Student: A strand valine, flanked in sequence by two arginines, marks this site on an RNA-binding S4 domain-containing protein. The binder is a nanobody, numbered sequentially along its chain.

Target: MNESSVRVDVWLWRARFAKSRSIAADMVERGAVRLTHQGRQTRLDKPSRLVHPGDEITFAVDGRVRAVRVEALGERRGPPAEARALYVSLDPESGSTGPASSSEPPSGER

Starting nanobody: QVQLVESGGGLVQPGGSLRLSCAASGFDFENYWMNWVRQPPGKGLEWVSAILGSGGLTYYADSVEGRFTIIRDNDKKMVYLQMTSLKTEDTAVYYCARVTRGTGTFGIDDIIPEGQGTQVTVSS

Structure prediction before any mutation:
Amino acid sequence: MNESSVRVDVWLWRARFAKSRSIAADMVERGAVRLTHQGRQTRLDKPSRLVHPGDEITFAVDGRVRAVRVEALGERRGPPAEARALYVSLDPESGSTGPASSSEPPSGER
Amino acid sequence: QVQLVESGGGLVQPGGSLRLSCAASGFDFENYWMNWVRQPPGKGLEWVSAILGSGGLTYYADSVEGRFTIIRDNDKKMVYLQMTSLKTEDTAVYYCARVTRGTGTFGIDDIIPEGQGTQVTVSS
């Protein structure tokens, strides 16, 4: 079995959280990215840090905080639908109650 | 009705420590990202820290990274901010806040303080 991983700057770029590899690397180098691996969170400083499926990434871009779980590493920076398949947004989990929680968020991307 | 009650502020010397508390009621606490924001004298709101649902994922403003720790207790519906190595620029009224709505993201404009806040003054 081959363990698969990819550099965090590559993954952020493939997932379309950064427009270019160099922007992704800058996000990491300025401390804007935190990685949770096997339950331990680390503030990253090296764009070469490896990420694996199941890792959770918390980061800020354009004044907005996001949290995602890595679902796949991808092979390229593909179109937006392919990029969205690389992660799951970490929304509040179950505990939602009936009708109020079923409303579509006004500013969310799906 | 939503209530957020902040406490634990006070006067402290530079280099000192404080622990802020926030008691929450009136909403489904564990389903919200919780935040600390602050308002320095004569300035607007400044975001400080966030903590997600179960408390395993945290994020901090650059100005407090390494000095502040956000903690939540979903059973007690409490949020805490452990502050260490305090500086005069940390002087502010501190509020805990929830995100009004989000799908795993939020900006400072989505955060509305609902309590009276607690004053932190860092001065020699």

Tutor: That is target Val65, which touches binder Trp47, Tyr59 and Phe106. Nothing here is measured; every structure and effect on binding is a model's prediction.

Student: What does binder mutation Leu52→Asn do to the interaction?

Tutor: It is predicted to loosen it greatly. In CDR2, Leu52 grazes target Ala67 and Leu90, and the variant has no reliable pose. A polar amide may suit these nonpolar neighbours poorly.

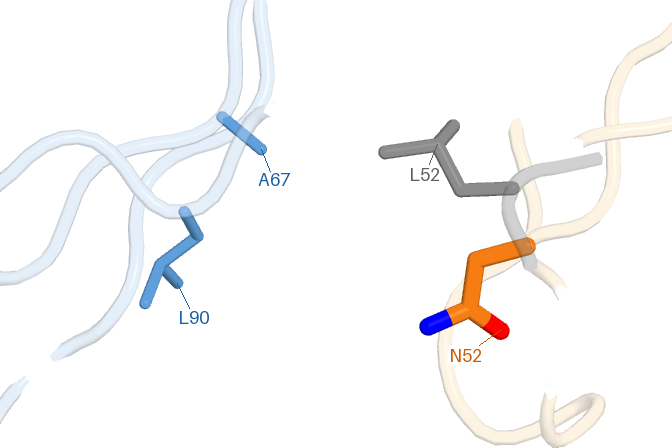
Leu52→Asn, with the old side chain gray, the new one orange, and target Ala67 and Leu90 blue. Throughout, dashed lines are the polar contacts of just the one model drawn; the text counts only contacts that most of the models share.

Student: Would Thr58→Arg bind more weakly than the incumbent, or more strongly?

Tutor: Much more weakly, by prediction. This CDR2 threonine hydrogen-bonds to target Gln41 through backbone and side chain. Arginine's placement is uncertain, but nearby target Arg34 might repel it.

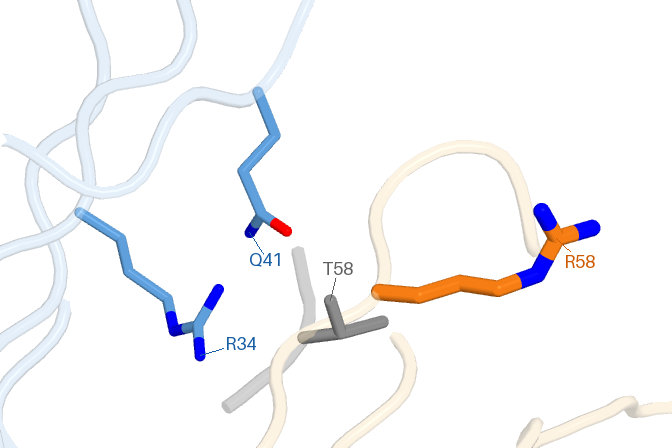
Thr58→Arg near target Arg34 and Gln41.

Student: Is Ile108→Tyr likely to hurt?

Tutor: Yes, a large loss is expected. Binder Ile108, in the stretch running from CDR3 into the framework, has no steady target contact, and the variant cannot be placed confidently. Contacts don't explain this one.

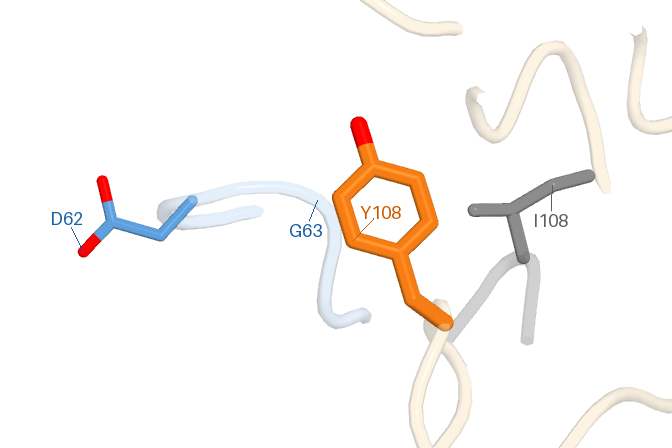
Ile108→Tyr with target Asp62 and Gly63.

Student: Is Tyr59→Phe worse at binding than the incumbent?

Tutor: Yes, far worse in the model, with no dependable pose. Tyr59 in CDR2 nestles against target Ala32, Arg34, Thr58, Phe59, Ala60 and Val65, hydrogen-bonding to both alanines' backbones. Phenylalanine lacks the hydroxyl for those bonds, which probably explains the loss.

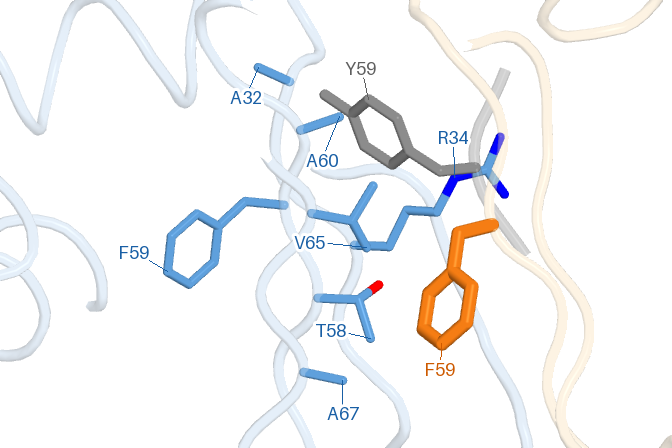
Tyr59→Phe among target Ala32, Arg34, Ala60 and Val65.

Student: Could Leu57→Arg weaken the interaction?

Tutor: Yes, the predicted weakening is severe. Leu57 in CDR2 rests on target Thr36 and Glu56. Arginine could in principle pair with that glutamate, but no convincing pose emerges; leucine's fit may matter more.

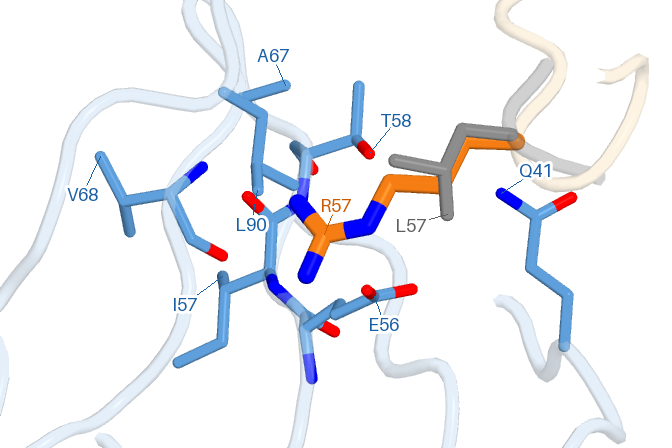
Leu57→Arg laid onto the earlier pose, near target Gln41, Glu56 and Thr58.

Student: What happens to binding with Asp28→Thr + Asp109→Pro?

Tutor: It is computed to drop steeply. Neither binder aspartate, in CDR1 or beside Ile108, steadily touches the target, and the new pose is uncertain. The contacts implicate neither mutation.

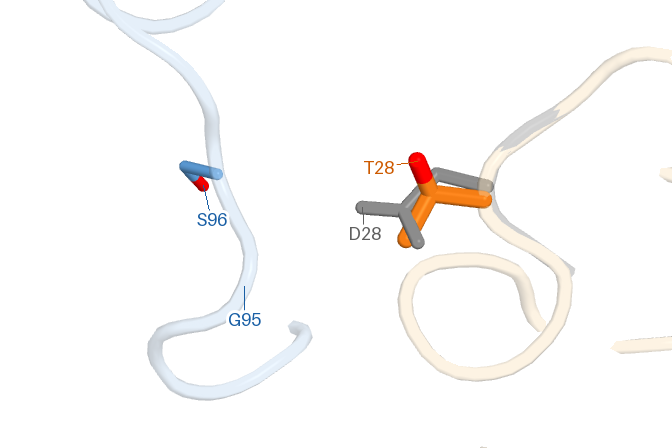
Asp28→Thr laid onto the earlier pose, with target Gly95 and Ser96.

Student: Say what Leu52→Gly + Thr58→Asn does to the interaction.

Tutor: It loosens the modelled interaction sharply, leaving no clear pose. Glycine removes the side chain near target Ala67 and Leu90, while asparagine changes the group facing Gln41. Either could be responsible.

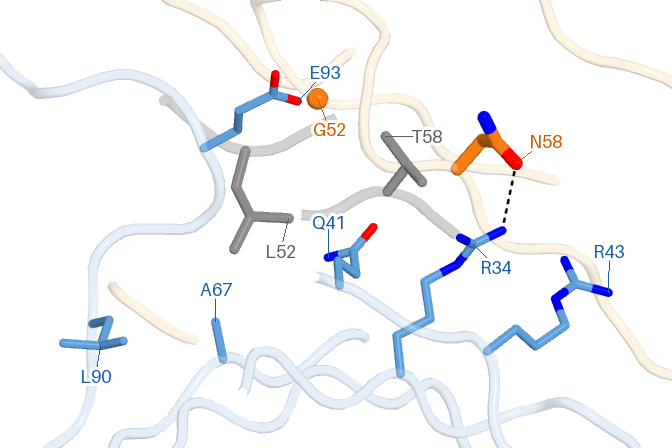
Leu52→Gly + Thr58→Asn with target Gln41, Ala67 and Leu90.

Student: Would Tyr32→Leu + Thr105→Ser bind more weakly or more strongly?

Tutor: Much more strongly, the model predicts, so this becomes the incumbent. In CDR1, Tyr32 has no steady contact, whereas leucine brushes target Pro92. In the stretch leaving CDR3, Thr105 hydrogen-bonds to target Val65's backbone; serine instead bonds to Arg64 and Asp91, still leaning on Arg66.

The pose shifts too: binder Leu52 settles against target Leu90 and Pro92, and binder Gly104 gains a backbone hydrogen bond to Arg66. The smaller serine may permit this, but the trial cannot separate the two mutations.

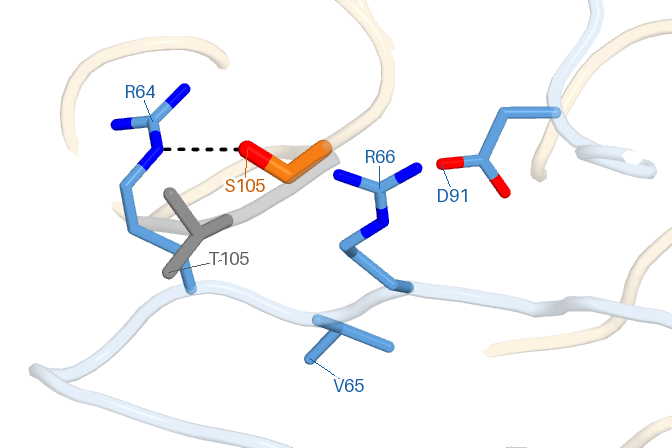
Thr105→Ser with target Arg64, Val65, Arg66 and Asp91.

Student: Is Gly56→Val + Leu57→Phe likely to hurt?

Tutor: Yes, predicted binding suffers badly. In the incumbent's CDR2, Gly56 skims target Thr36 and Gln41, and Leu57 meets Glu56. Both mutations add bulk, so crowding is plausible, though no trustworthy pose confirms it.

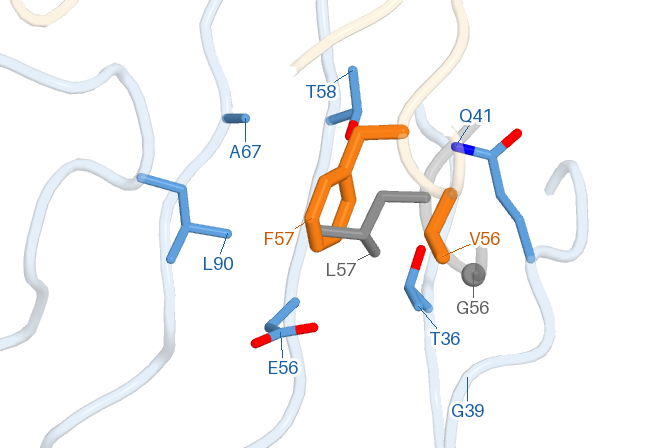
Gly56→Val + Leu57→Phe near target Thr36, Gln41 and Glu56.

Student: Is Asn31→Trp + Tyr59→Gln worse than the incumbent?

Tutor: Yes, it is expected to bind far worse, and its pose is unresolved. Asn31 in CDR1 only grazes target Pro92, while Tyr59 has extensive packing and its backbone partners to lose. That makes glutamine the likelier cause, but tryptophan may contribute.

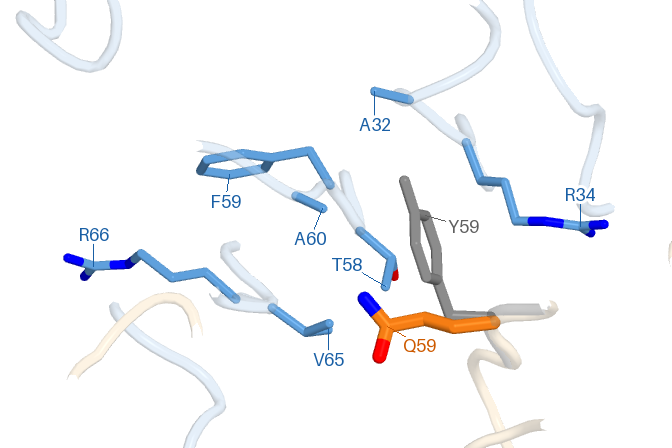
Tyr59→Gln laid onto the earlier pose, among target Ala32, Arg34 and Ala60.

Student: Could Ile111→Leu weaken the interaction?

Tutor: Unlikely; it is predicted to strengthen it, and joins Leu32 and Ser105 in the incumbent. Neither side chain at this framework position steadily contacts the target, so the contacts leave the gain unexplained.

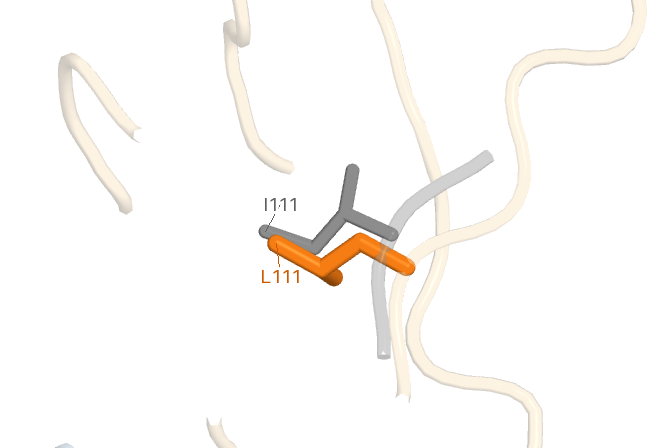
Ile111→Leu, with no target residue close enough to draw.

Student: What happens to binding with Leu52→Tyr + Thr58→Val?

Tutor: Computed binding stays about level, so the incumbent stands. Tyrosine keeps target Pro92 but loses Leu90, and valine keeps only the backbone bond to Gln41. The pose shifts, parting binder Trp33 from target Val65 and binder Leu57 from Glu56. Threonine's branched shape may matter more than its hydroxyl, unless tyrosine is compensating.

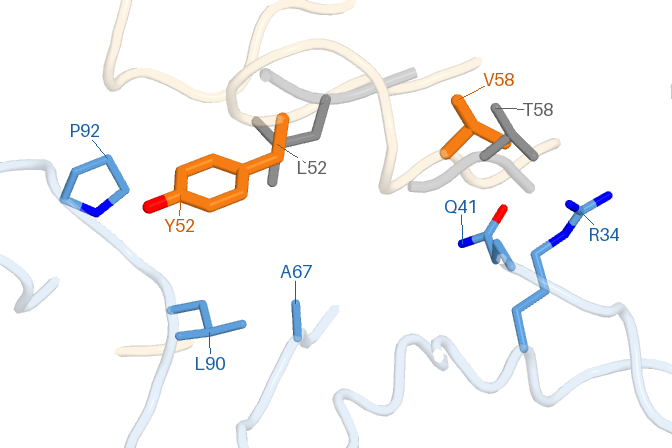
Leu52→Tyr + Thr58→Val with target Gln41, Leu90 and Pro92.

Student: What does Thr100→Asn + Phe106→Leu do to the interaction?

Tutor: It loosens it greatly in the prediction, with no credible pose. Thr100 in CDR3 just reaches target Glu93. Binder Phe106 lies against Val65 and pairs with it backbone to backbone. Losing the ring might unsettle that pairing, but neither mutation is tried alone.

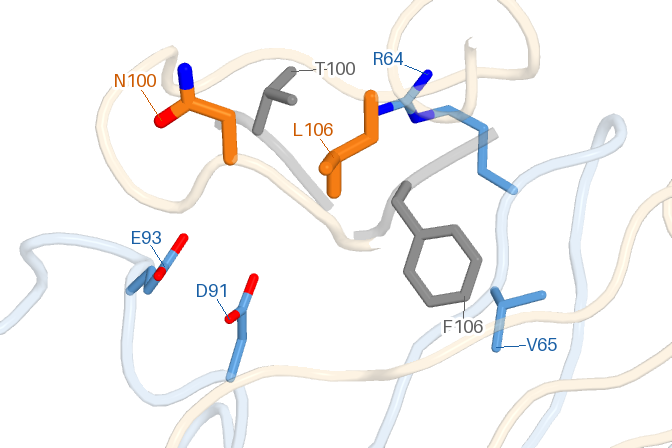
Thr100→Asn + Phe106→Leu laid onto the earlier pose, near target Val65 and Glu93.

Student: Would Leu57→Phe alone bind more weakly or more strongly?

Tutor: Far more weakly, as modelled. Leucine fits against target Thr36 and Glu56, while the variant cannot be positioned reliably. Arginine also fares badly here, suggesting little room for larger side chains.

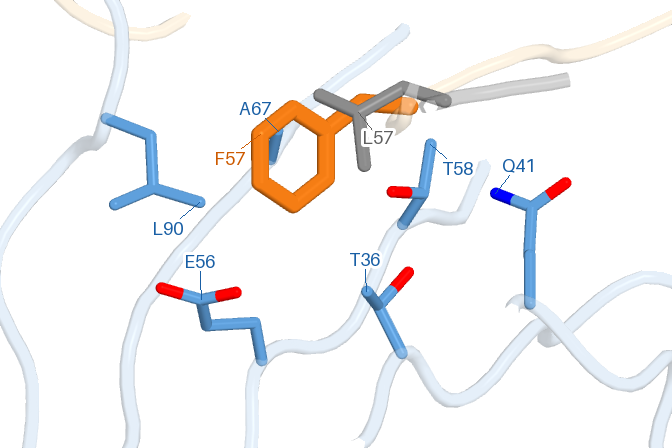
Leu57→Phe near target Thr36, Glu56 and Thr58.

Student: Is Leu52→Phe likely to hurt?

Tutor: No, predicted binding is roughly unchanged, and the incumbent stays. Phenylalanine keeps target Leu90 and trades Pro92 for Asp91, while binder Trp33 loses Val65. This patch seems to accept several sizeable hydrophobic shapes.

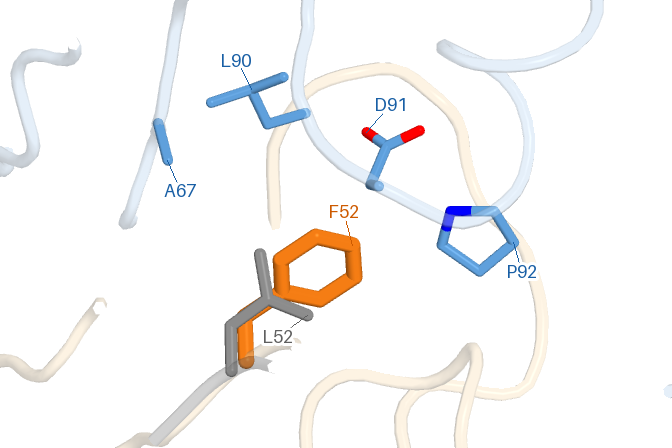
Leu52→Phe with target Leu90, Asp91 and Pro92.

Student: On this incumbent, is Tyr59→Phe worse at binding?

Tutor: Yes, it is predicted to be worse, though less drastically than on the starting design. The ring retains most of its packing but loses target Val65 and the hydrogen bonds to Ala32 and Ala60. That supports the hydroxyl acting as an anchor.

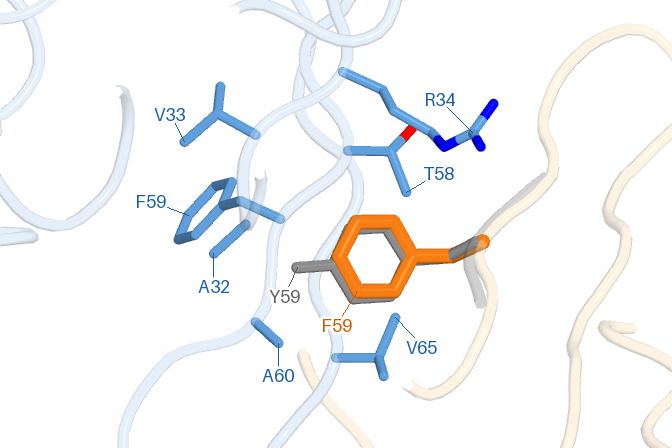
Tyr59→Phe among target Ala32, Phe59, Ala60 and Val65.

Student: Which design ranks best overall?

Tutor: The one carrying Tyr32→Leu + Thr105→Ser + Ile111→Leu. It is predicted to bind far better than the start, with moderate confidence in its interface.

Final sequence: QVQLVESGGGLVQPGGSLRLSCAASGFDFENLWMNWVRQPPGKGLEWVSAILGSGGLTYYADSVEGRFTIIRDNDKKMVYLQMTSLKTEDTAVYYCARVTRGTGSFGIDDLIPEGQGTQVTVSS

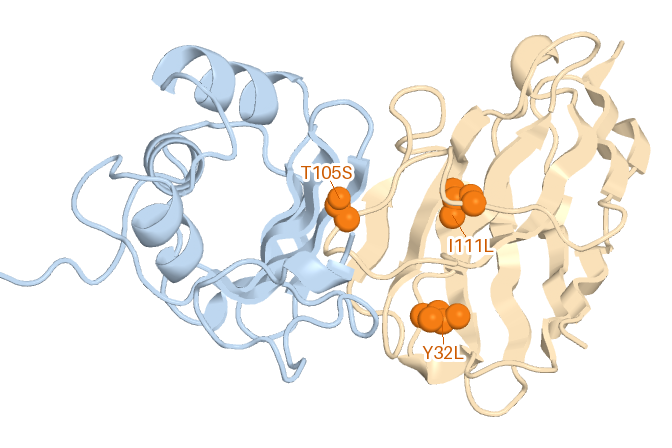
The final complex, with the target pale blue, the binder pale orange, and Leu32, Ser105 and Leu111 as orange spheres.

Student: What does this target want from a binder?

Tutor: In CDR2, the predictions favor tyrosine at 59, its ring packed and its hydroxyl bonded to target backbone. They also favor leucine at 57, a sizeable hydrophobic residue at 52 near target Leu90 and Pro92, and a small branched one at 58 facing Gln41.

Along target Arg64 to Arg66, they favor binder Ser105 and Phe106, though the evidence for both, as for Leu32, comes from paired mutations. Leu111 helps without steady contact. Binder Trp33 and Trp47 also cover Val65, while binder Glu65 forms salt bridges with target Arg34 and Arg43, and binder Asp110 with Arg64; no trial varies those four.

The predictions disfavor removing Tyr59's hydroxyl, putting arginine or phenylalanine at 57, arginine at 58 or asparagine at 52. They also warn, through Ile108→Tyr, against assuming that a residue without target contacts is free to change.